# Antibody substitutions against an aldehyde ferredoxin oxidoreductase domain protein

The target was an aldehyde ferredoxin oxidoreductase N-terminal domain-containing protein from unclassified Thermoplasmata, and the sequence used may represent just one of its domains.

Target sequence: MASGAAKVAYGSFLGTGAALTVKTPGFRPRYVRIVNGTGPNAEWFESMADDTAVKHAQTGATTLLTSDGITPLADGFGVGADADLNAAGEVVHFMATE

The binder was an antibody Fv, made of a heavy and a light variable domain.

Starting sequences: VH: QVQLQESGPGLVKPSETLSLTCTVSGFSIYGSILHWVRQAPGKGLEWLGVIDYDGETYYNTPFTSRLTISVDTSKNQFSLKLSSVTAADTAVYYCARSINRALAHWGQGTLVTVSS VL: EIVLTQSPDFQSVTPKEKVTITCRASQSIKTYLHWYQQKPDQSPKLLIKHASELVSGIPSRFSGSGSGTDFTLTINSLEAEDAATYYCQQALPLPKTFGQGTKLEIK

Structure prediction before any mutation:
């Protein structure tokens, strides 16, 4: 097995409610987790379509976001306009792994 | 007890820079978000911009060329600078802390008058 | 940017009566609308968050409703201390915007 140390990035961004990019990871993620502290958390896995996510509501409900979600980029990821993943005027936390 | 307190000069000359400080206490500055809002005498509320604890900002469109919002975490302070002021910038300036998208905590406000 | 239009701009009201203030958004803001009360020479005070959630410590005579583009603040039995200006504010996208305000005065 080649050197298996995957890059991991932890950080935050300011949500705007309009599509944005997060380039602080500096690598193309295969997994992204979004935590905003006030609403549903979300995850995106490499096996999923671009611009999607799995959302986990505070009530415990799990739903599939079919648009305005997470898109991997060469140096990070895009966040669509989803009100929970891109909460306007809120700090949104993330973990991204290669 | 959460407290926000605006401070700065009450009088600023036209074309100069308005400079204000918001000192916060009673909550962790880390993970926090602060907004600046102003209100001209007898008028409504006008949202100016927002900053997170990390220094990331978003400014309301009319102010993008004149407004700078900053944070100094070591002093528990947020700052606002508005350049090239005119009489139209006379207002009470508020800092406010958002919780779950709502402006839950407000400072008492400070009046800044722009006059020769 | 999203424009919020309040109605009425001004209303003279009698104590004990029901008062209704409306806020209309230029496009859907779902339930991301907040209401603030501002008394003369005071800072705004958050009353209702997310269209209908009453903030802890606010009297139960205040209530909010609506979603999408049309929202209502209701004061079910007006008291003299409720004389103030009321603002709606949207929080769906940045920039955040406020309605123009509704001033309530006591007859």
């Amino acid at each position: 097995m080649a050197s298996g140390a995957a890059k991991v990035a932890y950080g935050s961004f300011l949500g705007t409610g309009a599509a944005l990019t997060v380039k602080t990871p500096g690598f193309r993620p295969r997994y992204v987790r979004i935590v905003n502290g006030t609403g549903p958390n979300a995850e995106w896995f490499e096996s999923m379509a671009d611009d999607t996510a799995v959302k986990h509501a505070q009530t415990g409900a799990t739903t599939l976001l079919t648009s305005d979600g997470i898109t991997p980029l060469a140096d990070g990821f895009g966040v669509g306009a989803d009100a929970d993943l891109n909460a306007a005027g809120e700090v949104v936390h993330f973990m991204a792994t290669e | 007890q959460v407290q926000l307190q605006e401070s700065g000069p009450g009088l600023v000359k036209p074309s100069e820079t308005l400079s204000l400080t918001c000192t916060v206490s009673g909550f962790s500055i880390y993970g926090s978000i602060l907004h600046w809002v102003r209100q001209a005498p007898g008028k409504g509320l006008e949202w100016l911009g927002v900053i997170d604890y990390d220094g990331e900002t978003y400014y309301n469109t009319p102010f993008t060329s004149r407004l700078t919002i900053s944070v100094d975490t070591s002093k528990n302070q947020f700052s606002l600078k508005l350049s090239s002021v005119t009489a139209a910038d006379t207002a009470v300036y508020y800092c406010a802390r958002s919780i779950n998208r709502a402006l839950a905590h407000w400072g008492q406000g400070t009046l800044v008058t722009v006059s020769s | 940017e999203i424009v919020l239009t309040q109605s009425p701009d001004f209303q003279s009201v009698t104590p004990k009566e029901k008062v209704t203030i409306t806020c209309r958004a230029s496009q859907s803001i779902k339930t991301y609308l907040h209401w603030y009360q501002q008394k003369p020479d005071q800072s705004p005070k958050l009353l209702i968050k997310h269209a209908s959630e009453l903030v802890s410590g606010i009297p139960s005579r205040f209530s909010g409703s609506g979603s999408g583009t049309d929202f209502t603040l209701t004061i079910n039995s007006l008291e003299a201390e409720d004389a103030a200006t009321y603002y709606c504010q949207q929080a769906l996208p940045l920039p955040k915007t406020f309605g123009q305000g509704t001033k309530l005065e006591i007859k």

The site on the target combined strand residues, Ser12 to Gly15 and Gly89 to Val91, with the loop residues Thr16, Gly17, Thr38, Ala83, Asp84, Ala87 and Ala88. Numbering runs sequentially along each chain and follows no antibody scheme.

All structures and binding outcomes here were predicted, and none was measured. Each trial made one substitution in the incumbent, the best design up to that point, and was judged against it.

Trial 1. Light Lys96Tyr, in CDR-L3, was favored by the calculation. The lysine had only grazed target Ala88 and Gly89, whereas the tyrosine lay against Ala88 and hydrogen-bonded to its backbone. An alanine offers a methyl group and main-chain atoms, so a ring tipped with a hydroxyl probably suited it better than a flexible, charged chain. This variant became the incumbent.

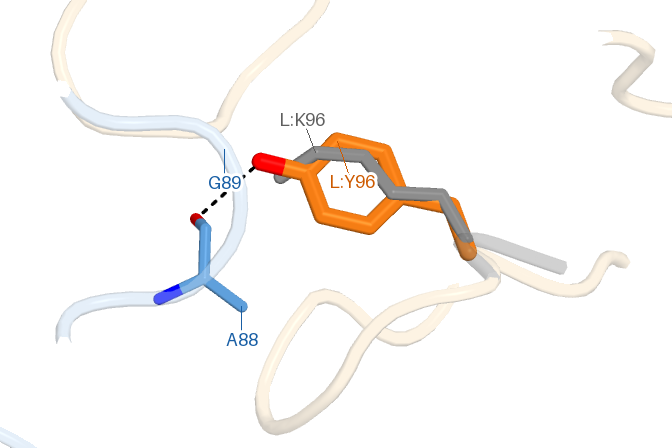
Light Lys96Tyr beside target Ala88 and Gly89, with the old side chain in gray, the new one in orange and target residues in blue. These views use one predicted model apiece and draw its polar contacts as dashes; some don't hold up in repeat predictions, and the text doesn't count them.

Trial 2. The calculation favored heavy Glu56Arg, in CDR-H2, and the substitution was carried forward. Glutamate had rested against target Phe13 and Leu14, with a hydrogen bond to the Leu14 backbone. Arginine gave up that bond but kept the packing and extended it to Ser12, bonding to both the serine's side chain and its backbone. Its long reach and the hydrogen-bond donors at its tip likely accounted for the gain.

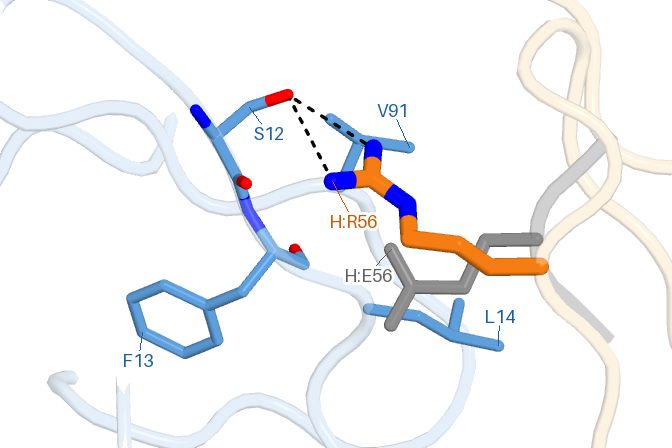
Heavy Glu56Arg with target Ser12, Phe13, Leu14 and Val91.

Trial 3. Heavy Tyr58Met, also in CDR-H2, was disfavored. The tyrosine had leaned on target Thr16, while methionine made only glancing contact with Leu14 and Thr16. The contact had loosened, although a single replacement could not establish that this caused the decline.

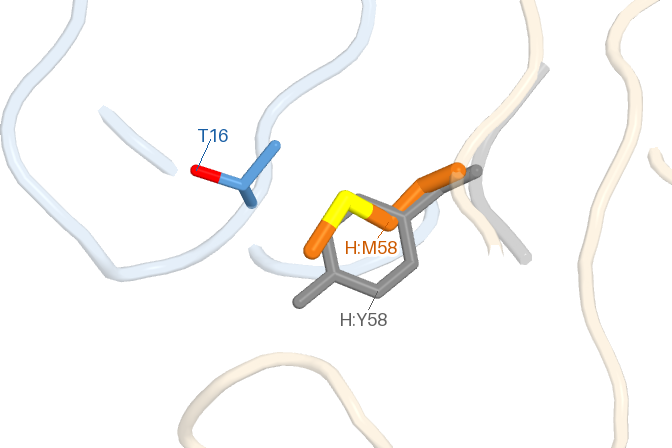
Heavy Tyr58Met next to target Thr16.

Trial 4. In CDR-H3, heavy Arg101Phe was strongly disfavored by the calculation. Arginine had hydrogen-bonded to the backbone of target Ala83 and lain against Ala87 and Glu90, while its own backbone bonded to Glu90. The variant could not be placed reliably on the target, so its contacts were unknown. A rigid ring with no hydrogen-bond donor was plausibly a poor stand-in for a long, positive side chain near an acidic residue.

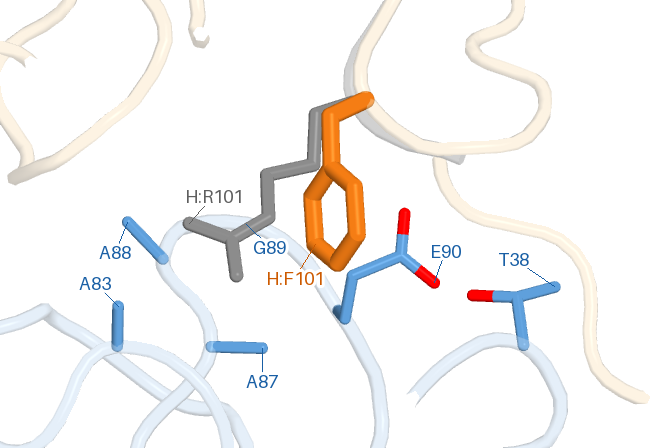
Heavy Arg101Phe, laid onto the earlier design's pose, with target Thr38, Ala83 and Ala87 to Glu90.

Trial 5. Heavy Arg101Ile, at the same position, was disfavored. Isoleucine merely brushed target Ala87, Ala88 and Glu90, and the hydrogen bonds to Ala83 and Glu90 disappeared. Together with the phenylalanine result, this suggested that hydrophobic bulk could not replace arginine's reach and polar tip.

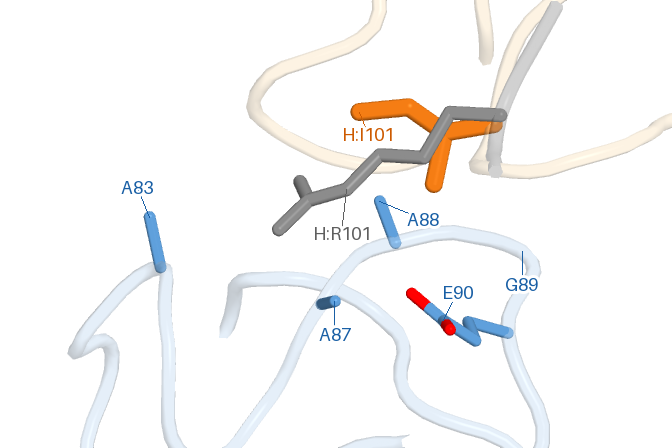
Heavy Arg101Ile among target Ala83, Ala87, Ala88, Gly89 and Glu90.

Trial 6. The calculation heavily disfavored light Leu94Tyr, in CDR-L3. Leucine had nestled among target Thr16, Ala88 and Gly89, with a main-chain hydrogen bond to the Thr16 backbone. No dependable model of the complex emerged with tyrosine. The larger ring may not have fitted between these two stretches of the target while letting the backbones stay close.

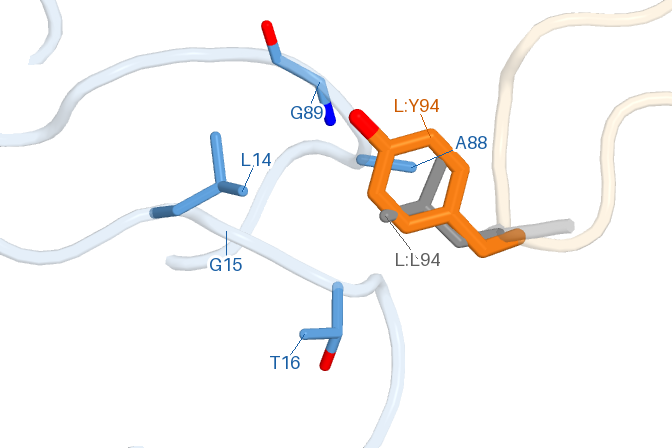
Light Leu94Tyr with target Leu14, Gly15, Thr16, Ala88 and Gly89.

Trial 7. Heavy Tyr58Ser came out about level with the incumbent and was not kept. Serine lost the packing against target Thr16 and only skimmed Leu14, and heavy Arg56 also stopped packing against target Ser12. The ring therefore seemed dispensable, and its loss alone could not account for the methionine result in trial 3. The contacts did not explain why serine was better tolerated.

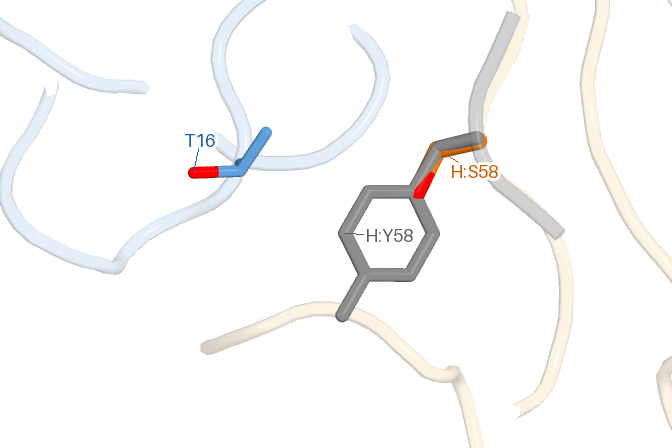
Heavy Tyr58Ser next to target Thr16.

Trial 8. Heavy Arg56Lys was disfavored by the calculation. Lysine retained a hydrogen bond to target Ser12 and contact with Phe13, but lost the bond to the Ser12 backbone and the packing against Ser12 and Leu14. Since both side chains are positive, arginine's advantage probably lay in its broad, flat guanidinium group, which can engage neighboring acceptors together.

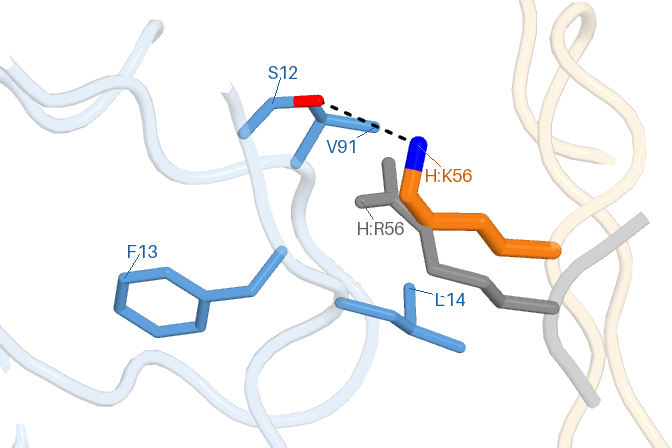
Heavy Arg56Lys alongside target Ser12, Phe13, Leu14 and Val91.

Trial 9. Light Pro93Asp, in CDR-L3, was disfavored by a wide margin. Proline and aspartate both sat against target Gly17, so the contacts offered no explanation. One possibility was that a negative charge here was unwelcome near a site that already carried Asp84 and Glu90.

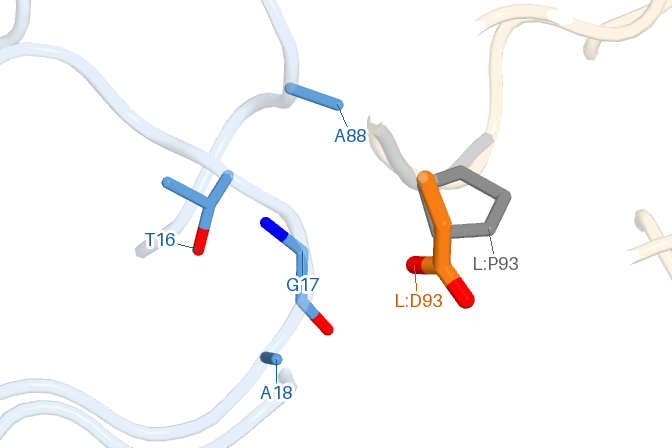
Light Pro93Asp with target Thr16, Gly17, Ala18 and Ala88.

Trial 10. The calculation was essentially indifferent to heavy Asn100Asp, in CDR-H3, and the asparagine stayed. Both residues met target Thr38 and bonded to Glu90 through their own backbone. Aspartate brought a like charge close to Glu90 at no evident cost, perhaps because its similar shape preserved the packing and the main-chain bond.

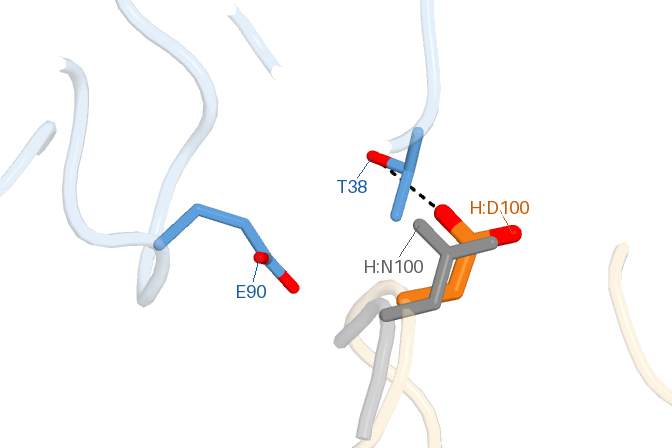
Heavy Asn100Asp near target Thr38 and Glu90.

Trial 11. Light Ala91Met, in CDR-L3, was strongly disfavored. Alanine had scarcely reached target Ala88, and the methionine variant yielded no trustworthy bound arrangement. A faint contact need not mean there is room to grow: the longer side chain may have crowded the antibody's own loops.

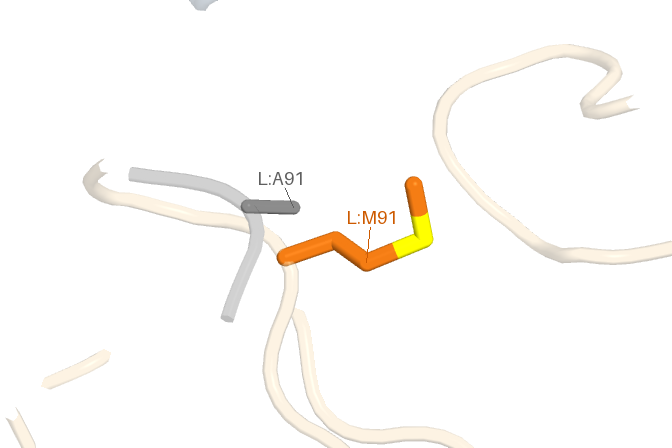
Light Ala91Met, with no target residue close enough to be drawn.

Trial 12. Heavy Thr57Val, in CDR-H2, was neither favored nor disfavored, leaving the incumbent in place. Each residue only grazed target Leu14. Valine has nearly the shape of threonine, with a methyl in place of the hydroxyl, and that difference apparently mattered little at the edge of the interface.

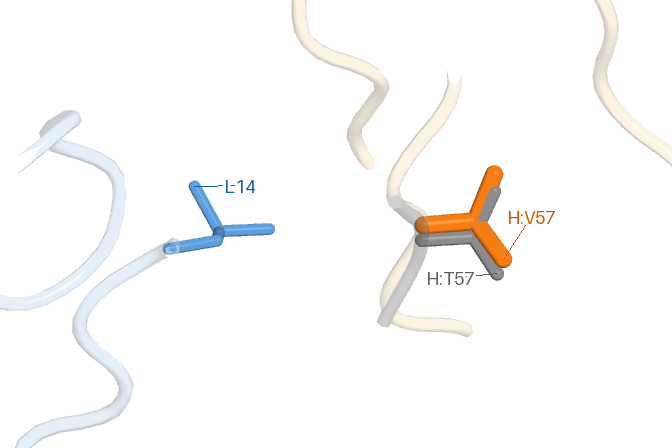
Heavy Thr57Val beside target Leu14.

Trial 13. The calculation disfavored heavy Arg56His. Where arginine had bonded to target Ser12 and lain along the strand as far as Leu14, histidine kept only faint contact with those two residues. Histidine can form hydrogen bonds, but it was probably too short to make them from here.

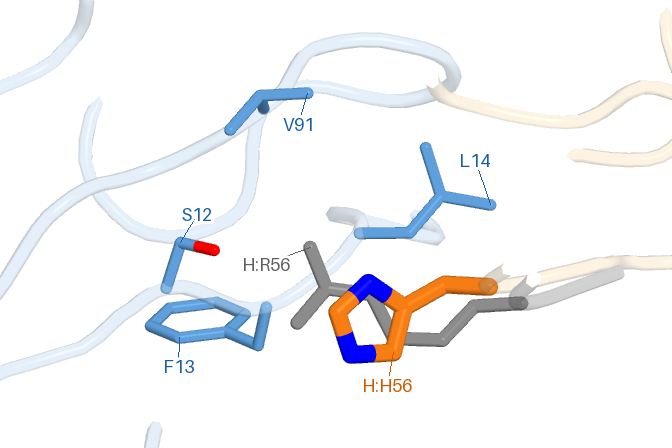
Heavy Arg56His with target Ser12, Phe13, Leu14 and Val91.

Trial 14. Heavy Ile33Met, in CDR-H1, made no appreciable difference and was not adopted. In the incumbent, isoleucine rested on target Glu90, while methionine spread across Gly89, Glu90 and Val91. The wider contact brought no predicted benefit, possibly because it was offset by the cost of ordering a more flexible side chain.

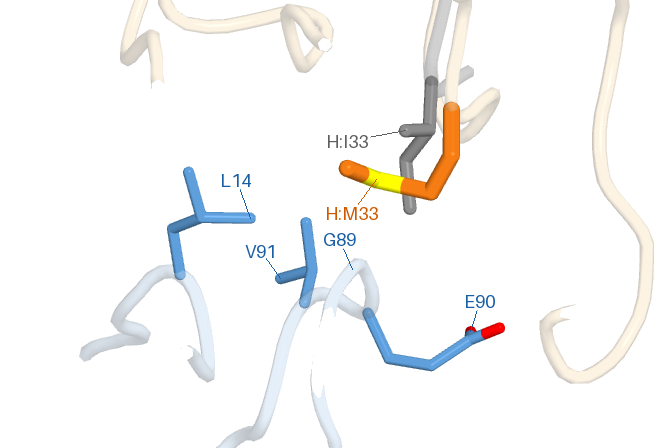
Heavy Ile33Met among target Leu14, Gly89, Glu90 and Val91.

Trial 15. Light Pro93Lys was favored by the calculation and joined light Tyr96 and heavy Arg56 in the incumbent. Lysine lay against target Gly17 just as proline and aspartate had, so contacts again could not separate the variants. Their order, positive above neutral above negative, suggested a longer-range attraction to the target's acidic groups, although no salt bridge appeared in the model.

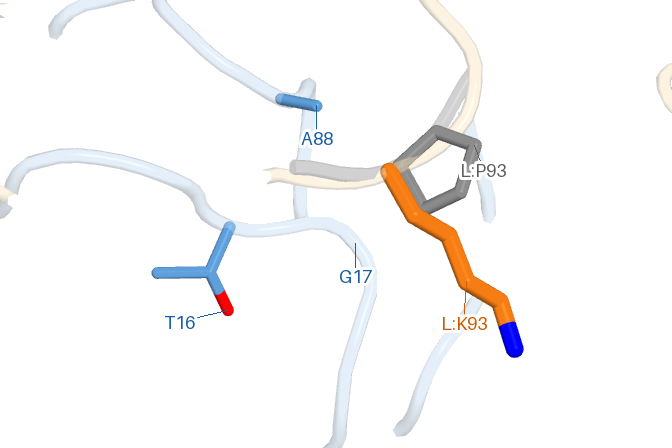
Light Pro93Lys with target Thr16, Gly17 and Ala88.

Trial 16. With light Tyr32Ile, in CDR-L1, the outcome was about unchanged, and the tyrosine was retained. Its ring had pressed against target Ala83, which isoleucine hardly reached. Meanwhile, heavy Arg101 gained contact with target Ala88, which may have compensated.

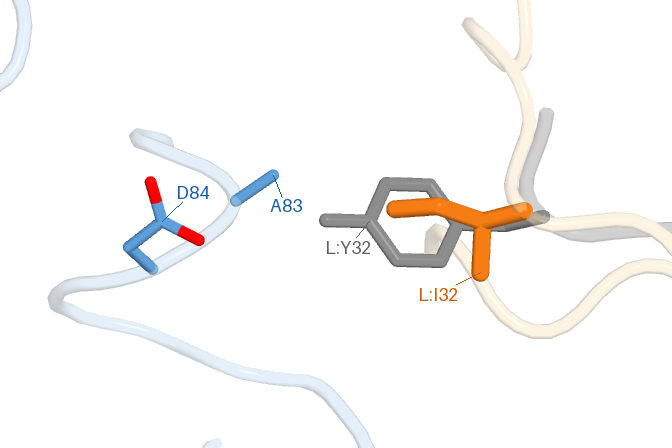
Light Tyr32Ile near target Ala83 and Asp84.

Trial 17. Heavy Arg56Phe was disfavored. Phenylalanine only skimmed target Ser12 and Leu14, and its ring could not reproduce arginine's hydrogen bonds to Ser12. Glutamate, lysine, histidine and phenylalanine had now all ranked below arginine, consistent with a preference for length combined with a broad hydrogen-bonding tip.

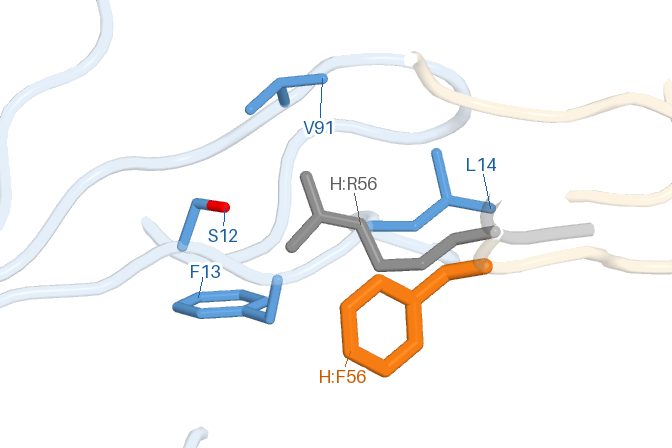
Heavy Arg56Phe alongside target Ser12, Phe13, Leu14 and Val91.

Trial 18. The calculation rated light Lys30Ala, in CDR-L1, about equal to the incumbent, which stood. Lysine had made marginal contact with target Ala83, and alanine had no consistent contact at all. Positive charge at this peripheral position appeared to contribute little.

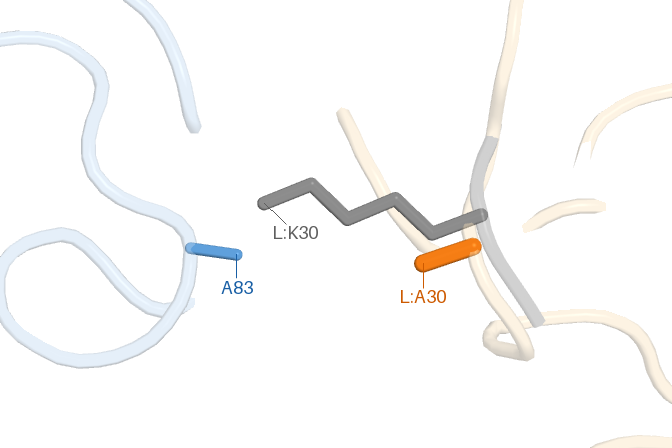
Light Lys30Ala with target Ala83.

The best design overall was the one from trial 15, carrying heavy Glu56Arg, light Pro93Lys and light Lys96Tyr. The calculation strongly favored it over the start, and its interface was predicted with confidence.

Final sequences: VH: QVQLQESGPGLVKPSETLSLTCTVSGFSIYGSILHWVRQAPGKGLEWLGVIDYDGRTYYNTPFTSRLTISVDTSKNQFSLKLSSVTAADTAVYYCARSINRALAHWGQGTLVTVSS VL: EIVLTQSPDFQSVTPKEKVTITCRASQSIKTYLHWYQQKPDQSPKLLIKHASELVSGIPSRFSGSGSGTDFTLTINSLEAEDAATYYCQQALKLPYTFGQGTKLEIK

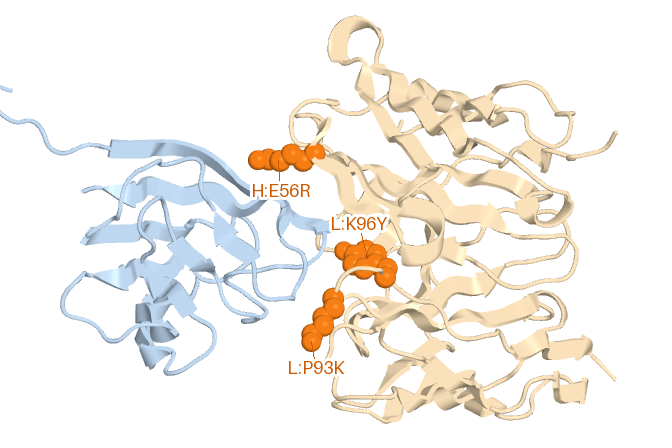
The whole final complex, with the target in pale blue, the binder in pale orange and the side chains that differ from the start as orange spheres.

The predictions favored a binder that hydrogen-bonded to this target's backbone while fitting closely around its small side chains. On the heavy chain, that meant arginine at 56, reaching target Ser12 and lying along Phe13 and Leu14, and arginine at 101, spanning target Ala83, Ala87 and Glu90. On the light chain, it meant leucine at 94, tucked among target Thr16, Ala88 and Gly89, and tyrosine at 96, bonded to the Ala88 backbone. Lysine was preferred at light 93, possibly for its charge.

Heavy 33, 57 and 100 and light 30 and 32 each tolerated the one alternative tried, and heavy 58 accepted serine but not methionine. The predictions argued most strongly against phenylalanine at heavy 101, methionine at light 91, aspartate at light 93 and tyrosine at light 94. They also disfavored every tested replacement for heavy Arg56 or Arg101, even the lysine at heavy 56 that preserved the charge.